Designing a minibinder against a MazG-like protein

This site on a MazG-like protein mixes greasy and charged chemistry. Leucines, a methionine and tryptophans offer surface to bury, but they lie among acidic residues, arginines and glycines that leave the backbone exposed. A binder has to cover the nonpolar parts without stranding polar groups away from water. All structures and binding outcomes here are computational predictions, and none comes from an assay.

Target sequence: MHGSAWSVEEGLLAFLTDAGLAGRLTMDHQGRWPSADKEMLPAKICECVWWLAVLAQRMDLSFEDCVKDFLAERWIL

Starting binder sequence: PSFPHHMSKAEMLAEARLVHAGHAEMKAHLERELAALGGGTSPRARQIRAEIRAVEGNMEILRNLARKLERELQ

Modelled complex:
């Protein structure tokens, strides 16, 4: 069932696609594996964040709260 | 932001296989980097092994998704 335009599986696939591309571009940035498109790294990072936010929403999680809670637990000042 | 078009199950299966192949290529490159170091337990070798494990984890997820889609298309 597709309750909206995107299923959870479609969001997961989109995220993994962008994560793979971001990984390839990261290796290029580090001088480890040249590619033709290294200038696309910032965009692919943002797309990864976008798909994670979409997945959170589909599973009734607040992306913002999850990130805030994670940071508060890890970065005690 | 503009969302991609909704994919059929057959299109999702084809894409899952393509993404899996991309991850396999990245794993192969990481394995070549590790081989160039002669293997071992140096900090750099440990980092490369951790990267390989992460790529393998994603490949397992993609294999499982592809298997699920194959069954649904029967």
């Amino acid at each position: 069932m597709h309750g909206s335009a995107w299923s959870v599986e479609e969001g997961l696939l989109a995220f993994l696609t962008d994560a793979g591309l971001a990984g390839r571009l990261t290796m290029d940035h580090q001088g480890r594996w040249p590619s033709a498109d290294k200038e696309m790294l910032p965009a692919k990072i943002c797309e990864c964040v976008w798909w994670l936010a979409v997945l959170a929403q589909r599973m009734d999680l607040s992306f913002e709260d999850c990130v805030k809670d994670f940071l508060a637990e890890r970065w005690i000042l | 932001p503009s969302f991609p078009h909704h994919m059929s199950k057959a299109e999702m299966l084809a894409e899952a296989r393509l993404v899996h192949a991309g991850h396999a290529e990245m794993k192969a490159h990481l394995e070549r980097e590790l081989a160039a170091l002669g293997g071992g337990t140096s900090p750099r070798a440990r980092q490369i092994r951790a990267e390989i494990r992460a790529v393998e984890g994603n490949m397992e997820i993609l294999r499982n998704l592809a298997r699920k889609l194959e069954r649904e298309l029967q």

The binder has 74 residues and meets the target with an N-terminal loop and two helices. Each trial mutates the parent, meaning the best design so far, and is compared with it. Target residues are always labelled as such, and all other residues belong to the binder.

1. There is reason to expect that M7Y with E51R makes binding to the target weaker. In the parent, M7 in the loop only grazes target E10, while E51 on helix 2 forms a salt bridge with target R32. The variant cannot be placed reliably on the target, so its contacts are unknown. An arginine at 51 may repel target R32, but its effect cannot be separated from that of the tyrosine. The starting design remains the parent.

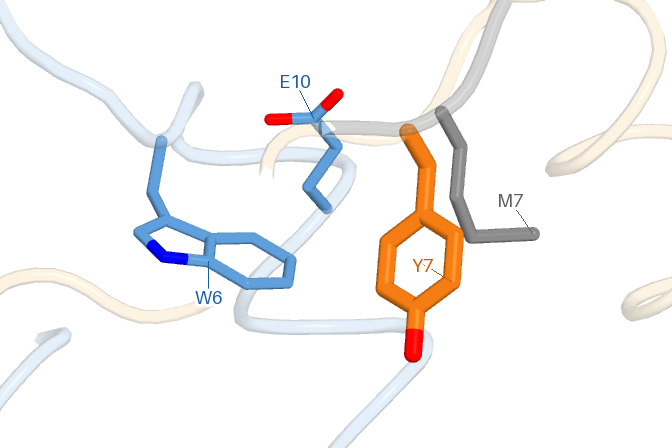
M7Y near target W6 and E10, with the variant laid onto the parent's pose; close-ups show the old side chain in gray, the new one in orange and target residues in blue. Here and below, any dashes link polar atoms that lie close in one sampled model; a bond that most other predictions lack is treated as absent in the text.

2. Probably, L30Y with R44E leaves the binder holding the target less tightly in the prediction. L30 on helix 1 rests against target M27, and R44 on helix 2 sits close to the like-charged target R32. Reversing that charge looks helpful on paper, yet no dependable bound arrangement emerges. The tyrosine ring may be too bulky beside target M27, or E44 may crowd the binder's other acids near target R32. Neither mutation is kept.

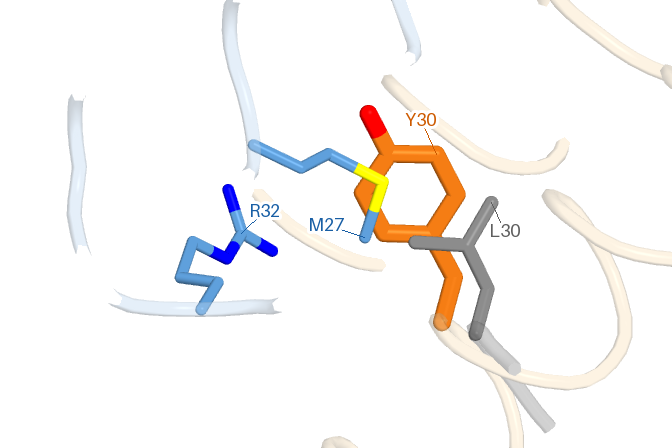
L30Y with target M27 and R32.

3. For P1E with E25Y, the computed comparison with the parent comes out worse. P1, at the tip of the loop, has no lasting contact with the target, whereas E25 on helix 1 lies against target W33. An aromatic ring might seem a natural partner for tryptophan, but the variant's placement is uncertain, and the contacts do not reveal which mutation is responsible. The parent stays.

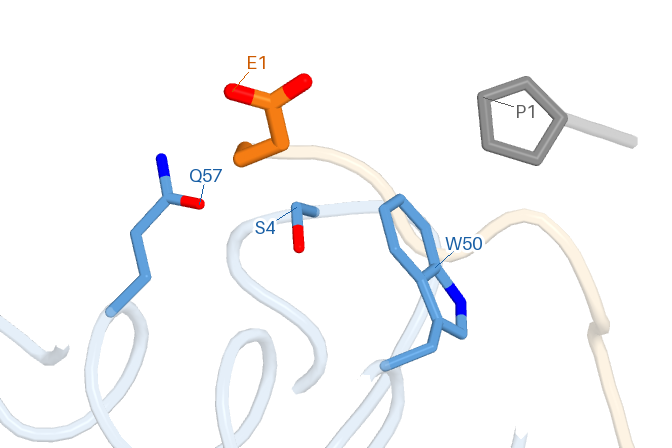
P1E, overlaid on the parent's pose, with target S4, W50 and Q57.

4. As a result of A16E and E51M, predicted affinity decreases. A16 on helix 1 lightly touches target L13, so a glutamate there could bring a charge against nonpolar surface. Methionine at 51 also cannot keep the salt bridge to target R32. Both are inferences from the parent, since the variant has no trustworthy pose, and both mutations are dropped.

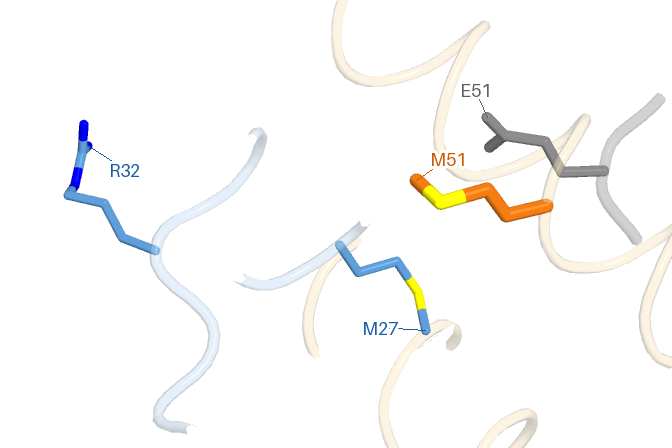
E51M with target M27 and R32.

5. The modelled affinity of the E33D and L62R variant probably sinks below the parent's. E33 on helix 1 pairs with target R32, and L62 on helix 2 packs against target L16. Aspartate keeps the charge but shortens its reach, while arginine puts a charge into a contact between leucines. Either could hurt, and there is no reliable complex to distinguish them. The parent is unchanged.

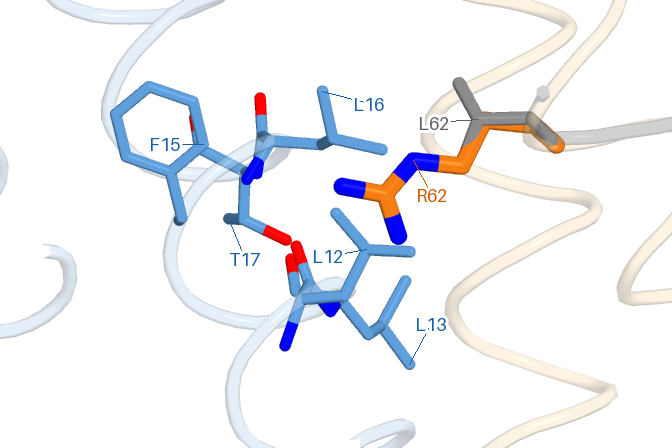
L62R, overlaid on the parent's pose, with target L12, L13, F15, L16 and T17.

6. With P1W and E25W set against the parent, the variant is predicted to bind more weakly. The mutations replace the free proline at the loop's tip and the glutamate beside target W33, and the binding geometry is again unresolved. Together with trial 3, this suggests that a large ring suits position 25 poorly, although position 1 changes both times. Neither tryptophan is kept.

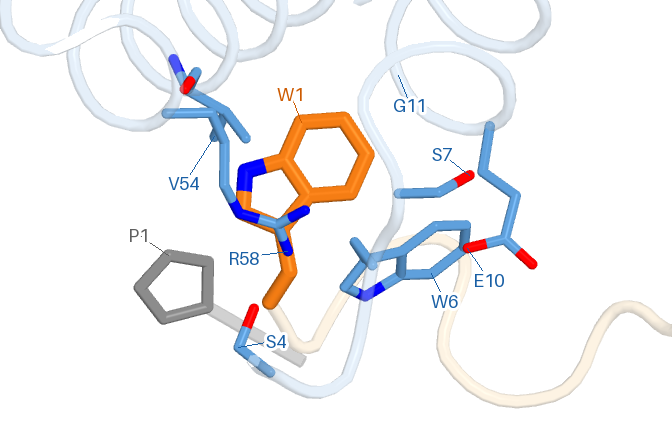
P1W, overlaid on the parent's pose, with target residues including W6, E10, V54 and R58.

7. There is reason to expect that H6F with E51A leaves binding about as strong as before. H6 in the loop hydrogen-bonds to target E10, whereas F6 merely brushes target A5 and E10. A51 gives up the salt bridge to target R32, and E33 gains packing against that arginine. The polar contacts of H6 and E51 therefore seem dispensable here, unless one mutation offsets the other. The starting design stays as the parent.

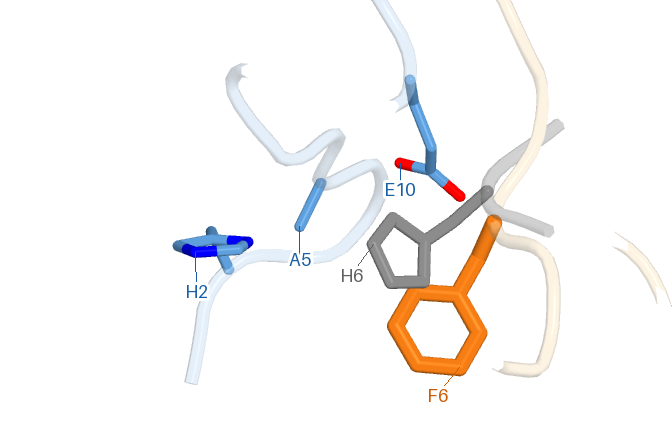
H6F with target H2, A5 and E10.

8. Probably, E15H with G22D leaves the modelled binder gripping the target more tightly. Both positions are on helix 1. H15 keeps the packing that E15 has with target L13 and adds a hydrogen bond to target T17, while D22, like the glycine, makes no stable contact. Elsewhere, K68 gains packing on target E9, P4 loses it on target W51, and V19 loses it on target L16. Histidine plausibly suits a spot where a leucine adjoins a hydroxyl, though replacing glycine may also steady the helix. Both mutations enter the parent.

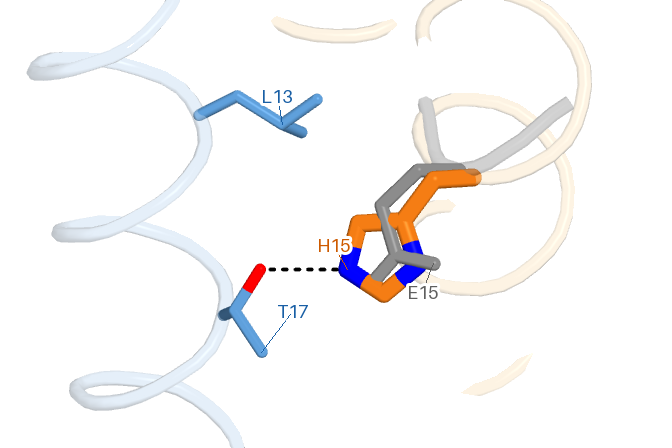
E15H with target L13 and T17.

9. For H6V with E33T, the prediction is far worse than for the parent. H6 now lies against target A5 in the parent, and E33 forms its salt bridge with target R32. The variant has no convincing placement. Threonine lacks glutamate's charge and reach, and its branched side chain is less comfortable in a helix, so E33T is a reasonable suspect, though H6V may contribute. Both are discarded.

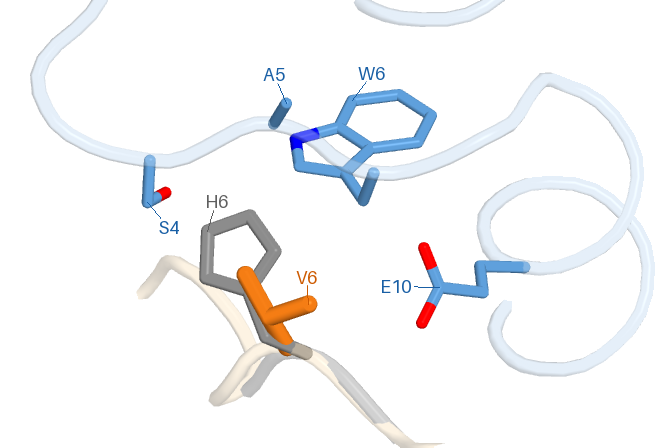
H6V with target S4, A5, W6 and E10.

10. As a result of M12Q and E33N, computed affinity falls sharply. M12 on helix 1 nestles among target E9, E10 and L13, and glutamine offers a similar length with much more polarity. Asparagine at 33 cannot form a salt bridge with target R32. No new contacts can be read with confidence, but another loss involving position 33 adds to the case for glutamate there. The parent stands.

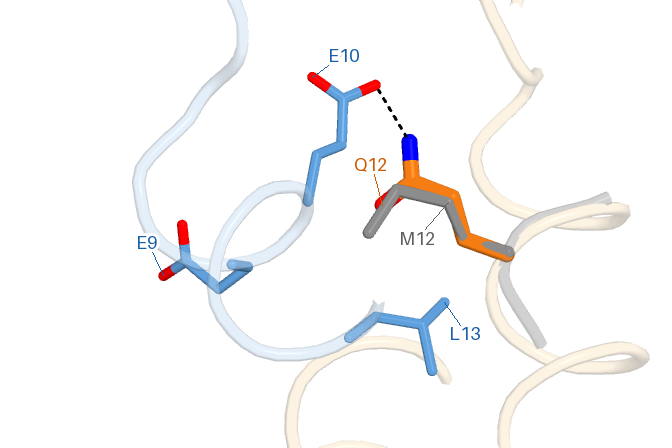
M12Q with target E9, E10 and L13.

11. The predicted affinity of the M7N and H23Y variant probably rises above the parent's. H23 on helix 1 only skims target L16 and G20, whereas Y23 packs against both and hydrogen-bonds to their backbone. Glycine leaves the target's main chain accessible, which likely suits a longer ring tipped with a hydroxyl. N7 loses methionine's faint contact with target E10. A16 and V19 gain packing on target L13, while L65 loses it. H6 leaves target A5, and E72 is no longer close to the like-charged target E9. The contacts point toward Y23 without isolating it, and both mutations carry forward.

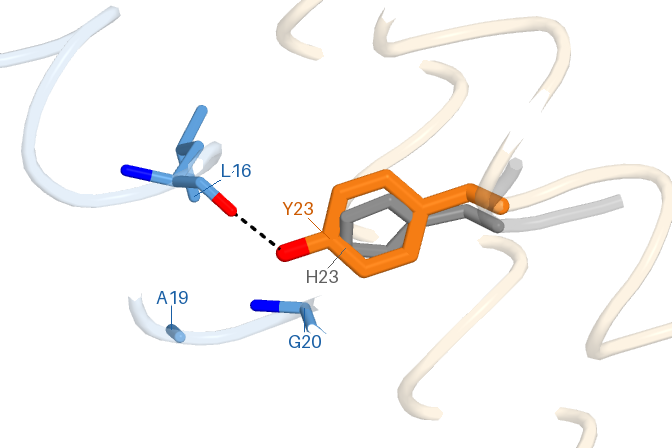
H23Y with target L16, A19 and G20.

12. With F3N and R44Y set against the parent, the variant is expected to bind more tightly. In the loop, N3 retains phenylalanine's packing on target A14, T17 and W51, and adds hydrogen bonds to target D18 and the backbone of target A14. On helix 2, Y44 replaces a like-charge encounter with target R32 by a hydrogen bond. M26 loses its packing on target G23. Each mutation appears to match its polar surroundings better, so the gain could come from either. Both join the parent.

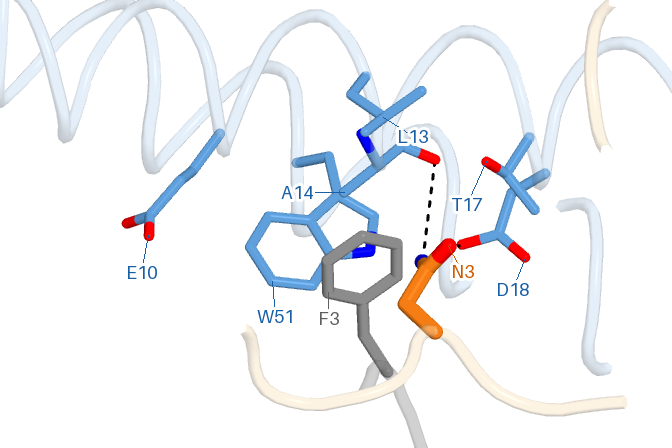
F3N with target E10, L13, A14, T17, D18 and W51.

13. There is reason to expect that H29F with E51Q makes binding much weaker. H29 on helix 1 leans on target W33 and hydrogen-bonds to the backbone of target R32. F29 packs against target M27, R32 and W33 but cannot make that bond. Q51 turns a salt bridge with target R32 into a hydrogen bond, and E33 loses its packing on the same arginine. Broader nonpolar contact apparently fails to repay this combined disturbance around target R32. Neither mutation is retained.

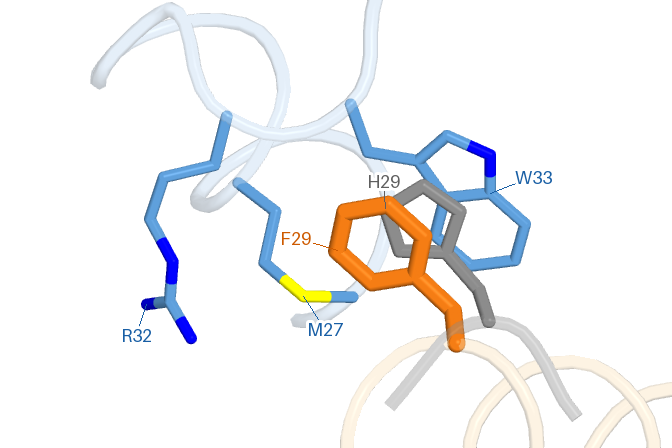
H29F with target M27, R32 and W33.

14. Probably, H29Y with L69R leaves the binder less tightly attached in the prediction. Y29 keeps the backbone hydrogen bond to target R32 and packs against target M27, R32 and W33. On helix 2, R69 forms a salt bridge with target E9, where L69 has no steady contact. S2 also gains a hydrogen bond to target D18, and M26 regains target G23. These gains do not explain the outcome. One clue is that E33 again loses its packing on target R32, perhaps displaced by the larger ring. The parent is kept.

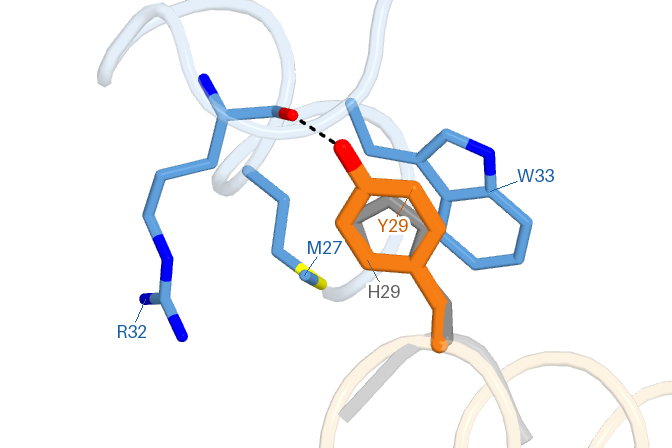
H29Y with target M27, R32 and W33.

15. For H29W with E33W, modelled binding is far worse than the parent's. H29 and E33 sit a helical turn apart and together engage the target's R32 and W33 loop. Tryptophans at both positions remove the E33 salt bridge and may overcrowd that loop, although the variant yields no credible pose in which to check. Both are dropped.

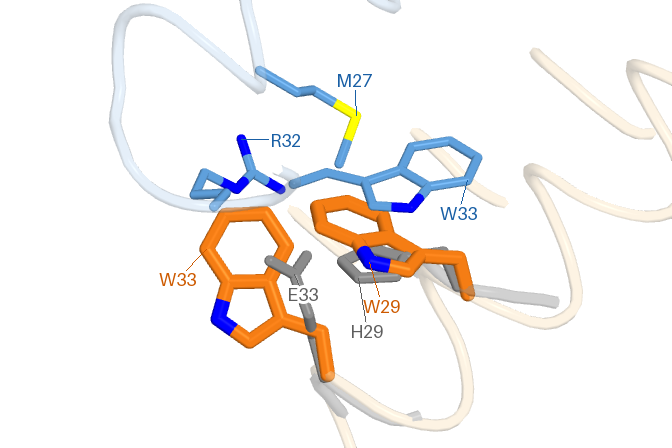
E33W and H29W, overlaid on the parent's pose, with target M27, R32 and W33.

16. As a result of V19Y and I48M, expected affinity drops steeply. V19 on helix 1 fits against target L13 and T17, but Y19 keeps only the threonine. Position 48 on helix 2 just grazes target R32 before and after. N3 loses its packing on target A14 and W51 and its hydrogen bond to target D18, while M26 gains target G23 and H29 gains target M27. A plausible reading is that the bulky tyrosine shifts the binder and loosens its loop. The parent remains.

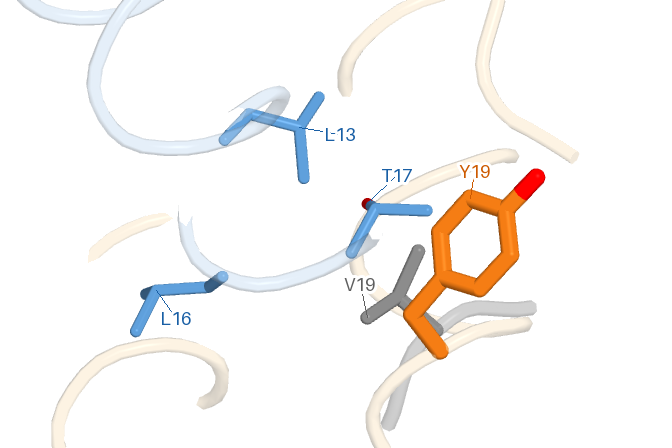
V19Y with target L13, L16 and T17.

17. The computed affinity of the L30K and L69F variant probably stays about level with the parent's. K30 preserves leucine's packing on target M27, presumably through its hydrocarbon stem, but brings a positive charge near target R32. F69 adds packing on target E9. M26 gains target G20 and M27, and H29 gains target M27 while losing its backbone hydrogen bond to target R32. M12 loses target E9, and V19 loses target L13. Gains and losses seem to cancel, and the mutations are not adopted.

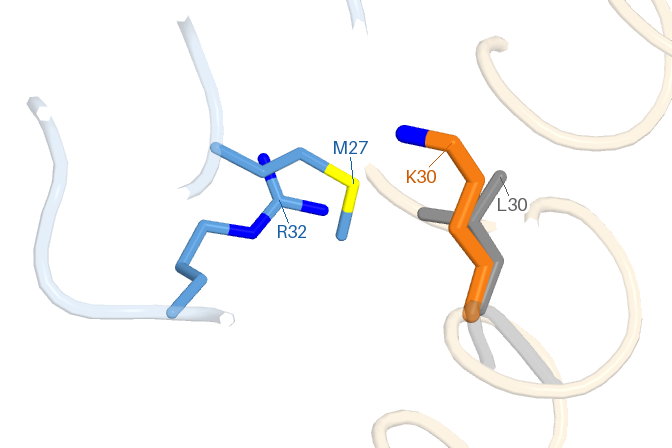
L30K with target M27 and R32.

The best design overall is the one from trial 12, which carries F3N, M7N, E15H, G22D, H23Y and R44Y. It is predicted to bind far better than the starting design, and its interface is modelled with confidence.

Final binder sequence: PSNPHHNSKAEMLAHARLVHADYAEMKAHLERELAALGGGTSPYARQIRAEIRAVEGNMEILRNLARKLERELQ

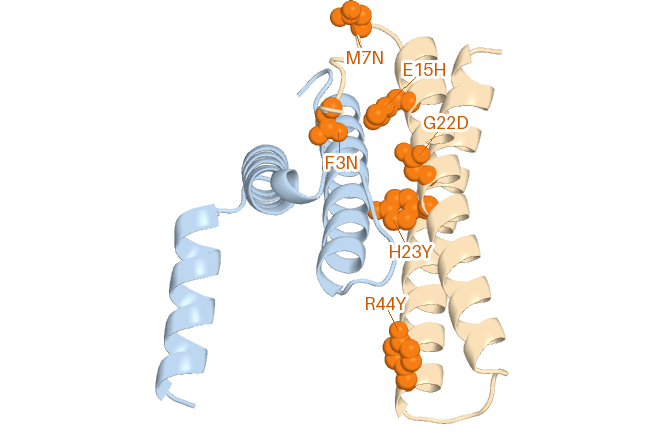
The whole final complex, with the target in pale blue, the binder in pale orange and the side chains that differ from the start as orange spheres.

Against this target, the predictions favor a compact nonpolar center bordered by side chains that both pack and hydrogen-bond. M12, A16, V19 and L65 cover target L13, while N58, I61 and L62 cover target L16, and K68 pairs with target E9. Around them, the favored choices are histidine at 15 for target T17, tyrosine at 23 for the backbone at target L16 and G20, and asparagine at 3 for target A14 and D18. Each of these arrives with a second mutation, so its individual value is inferred.

At the target's R32 and W33 loop, the predictions favor glutamate at 33, histidine at 29 and a neutral hydrogen-bonding tyrosine at 44, with E25 and M26 against the tryptophan. Position 30 meets target M27 with either leucine or lysine, and the E51 salt bridge appears dispensable in at least one pairing. The changes to avoid, all judged from paired mutations, are shortening or neutralizing E33, placing larger rings at 19, 25, 29 or 30, and putting polar or charged groups at 12, 16 or 62, where the binder covers the target's leucines.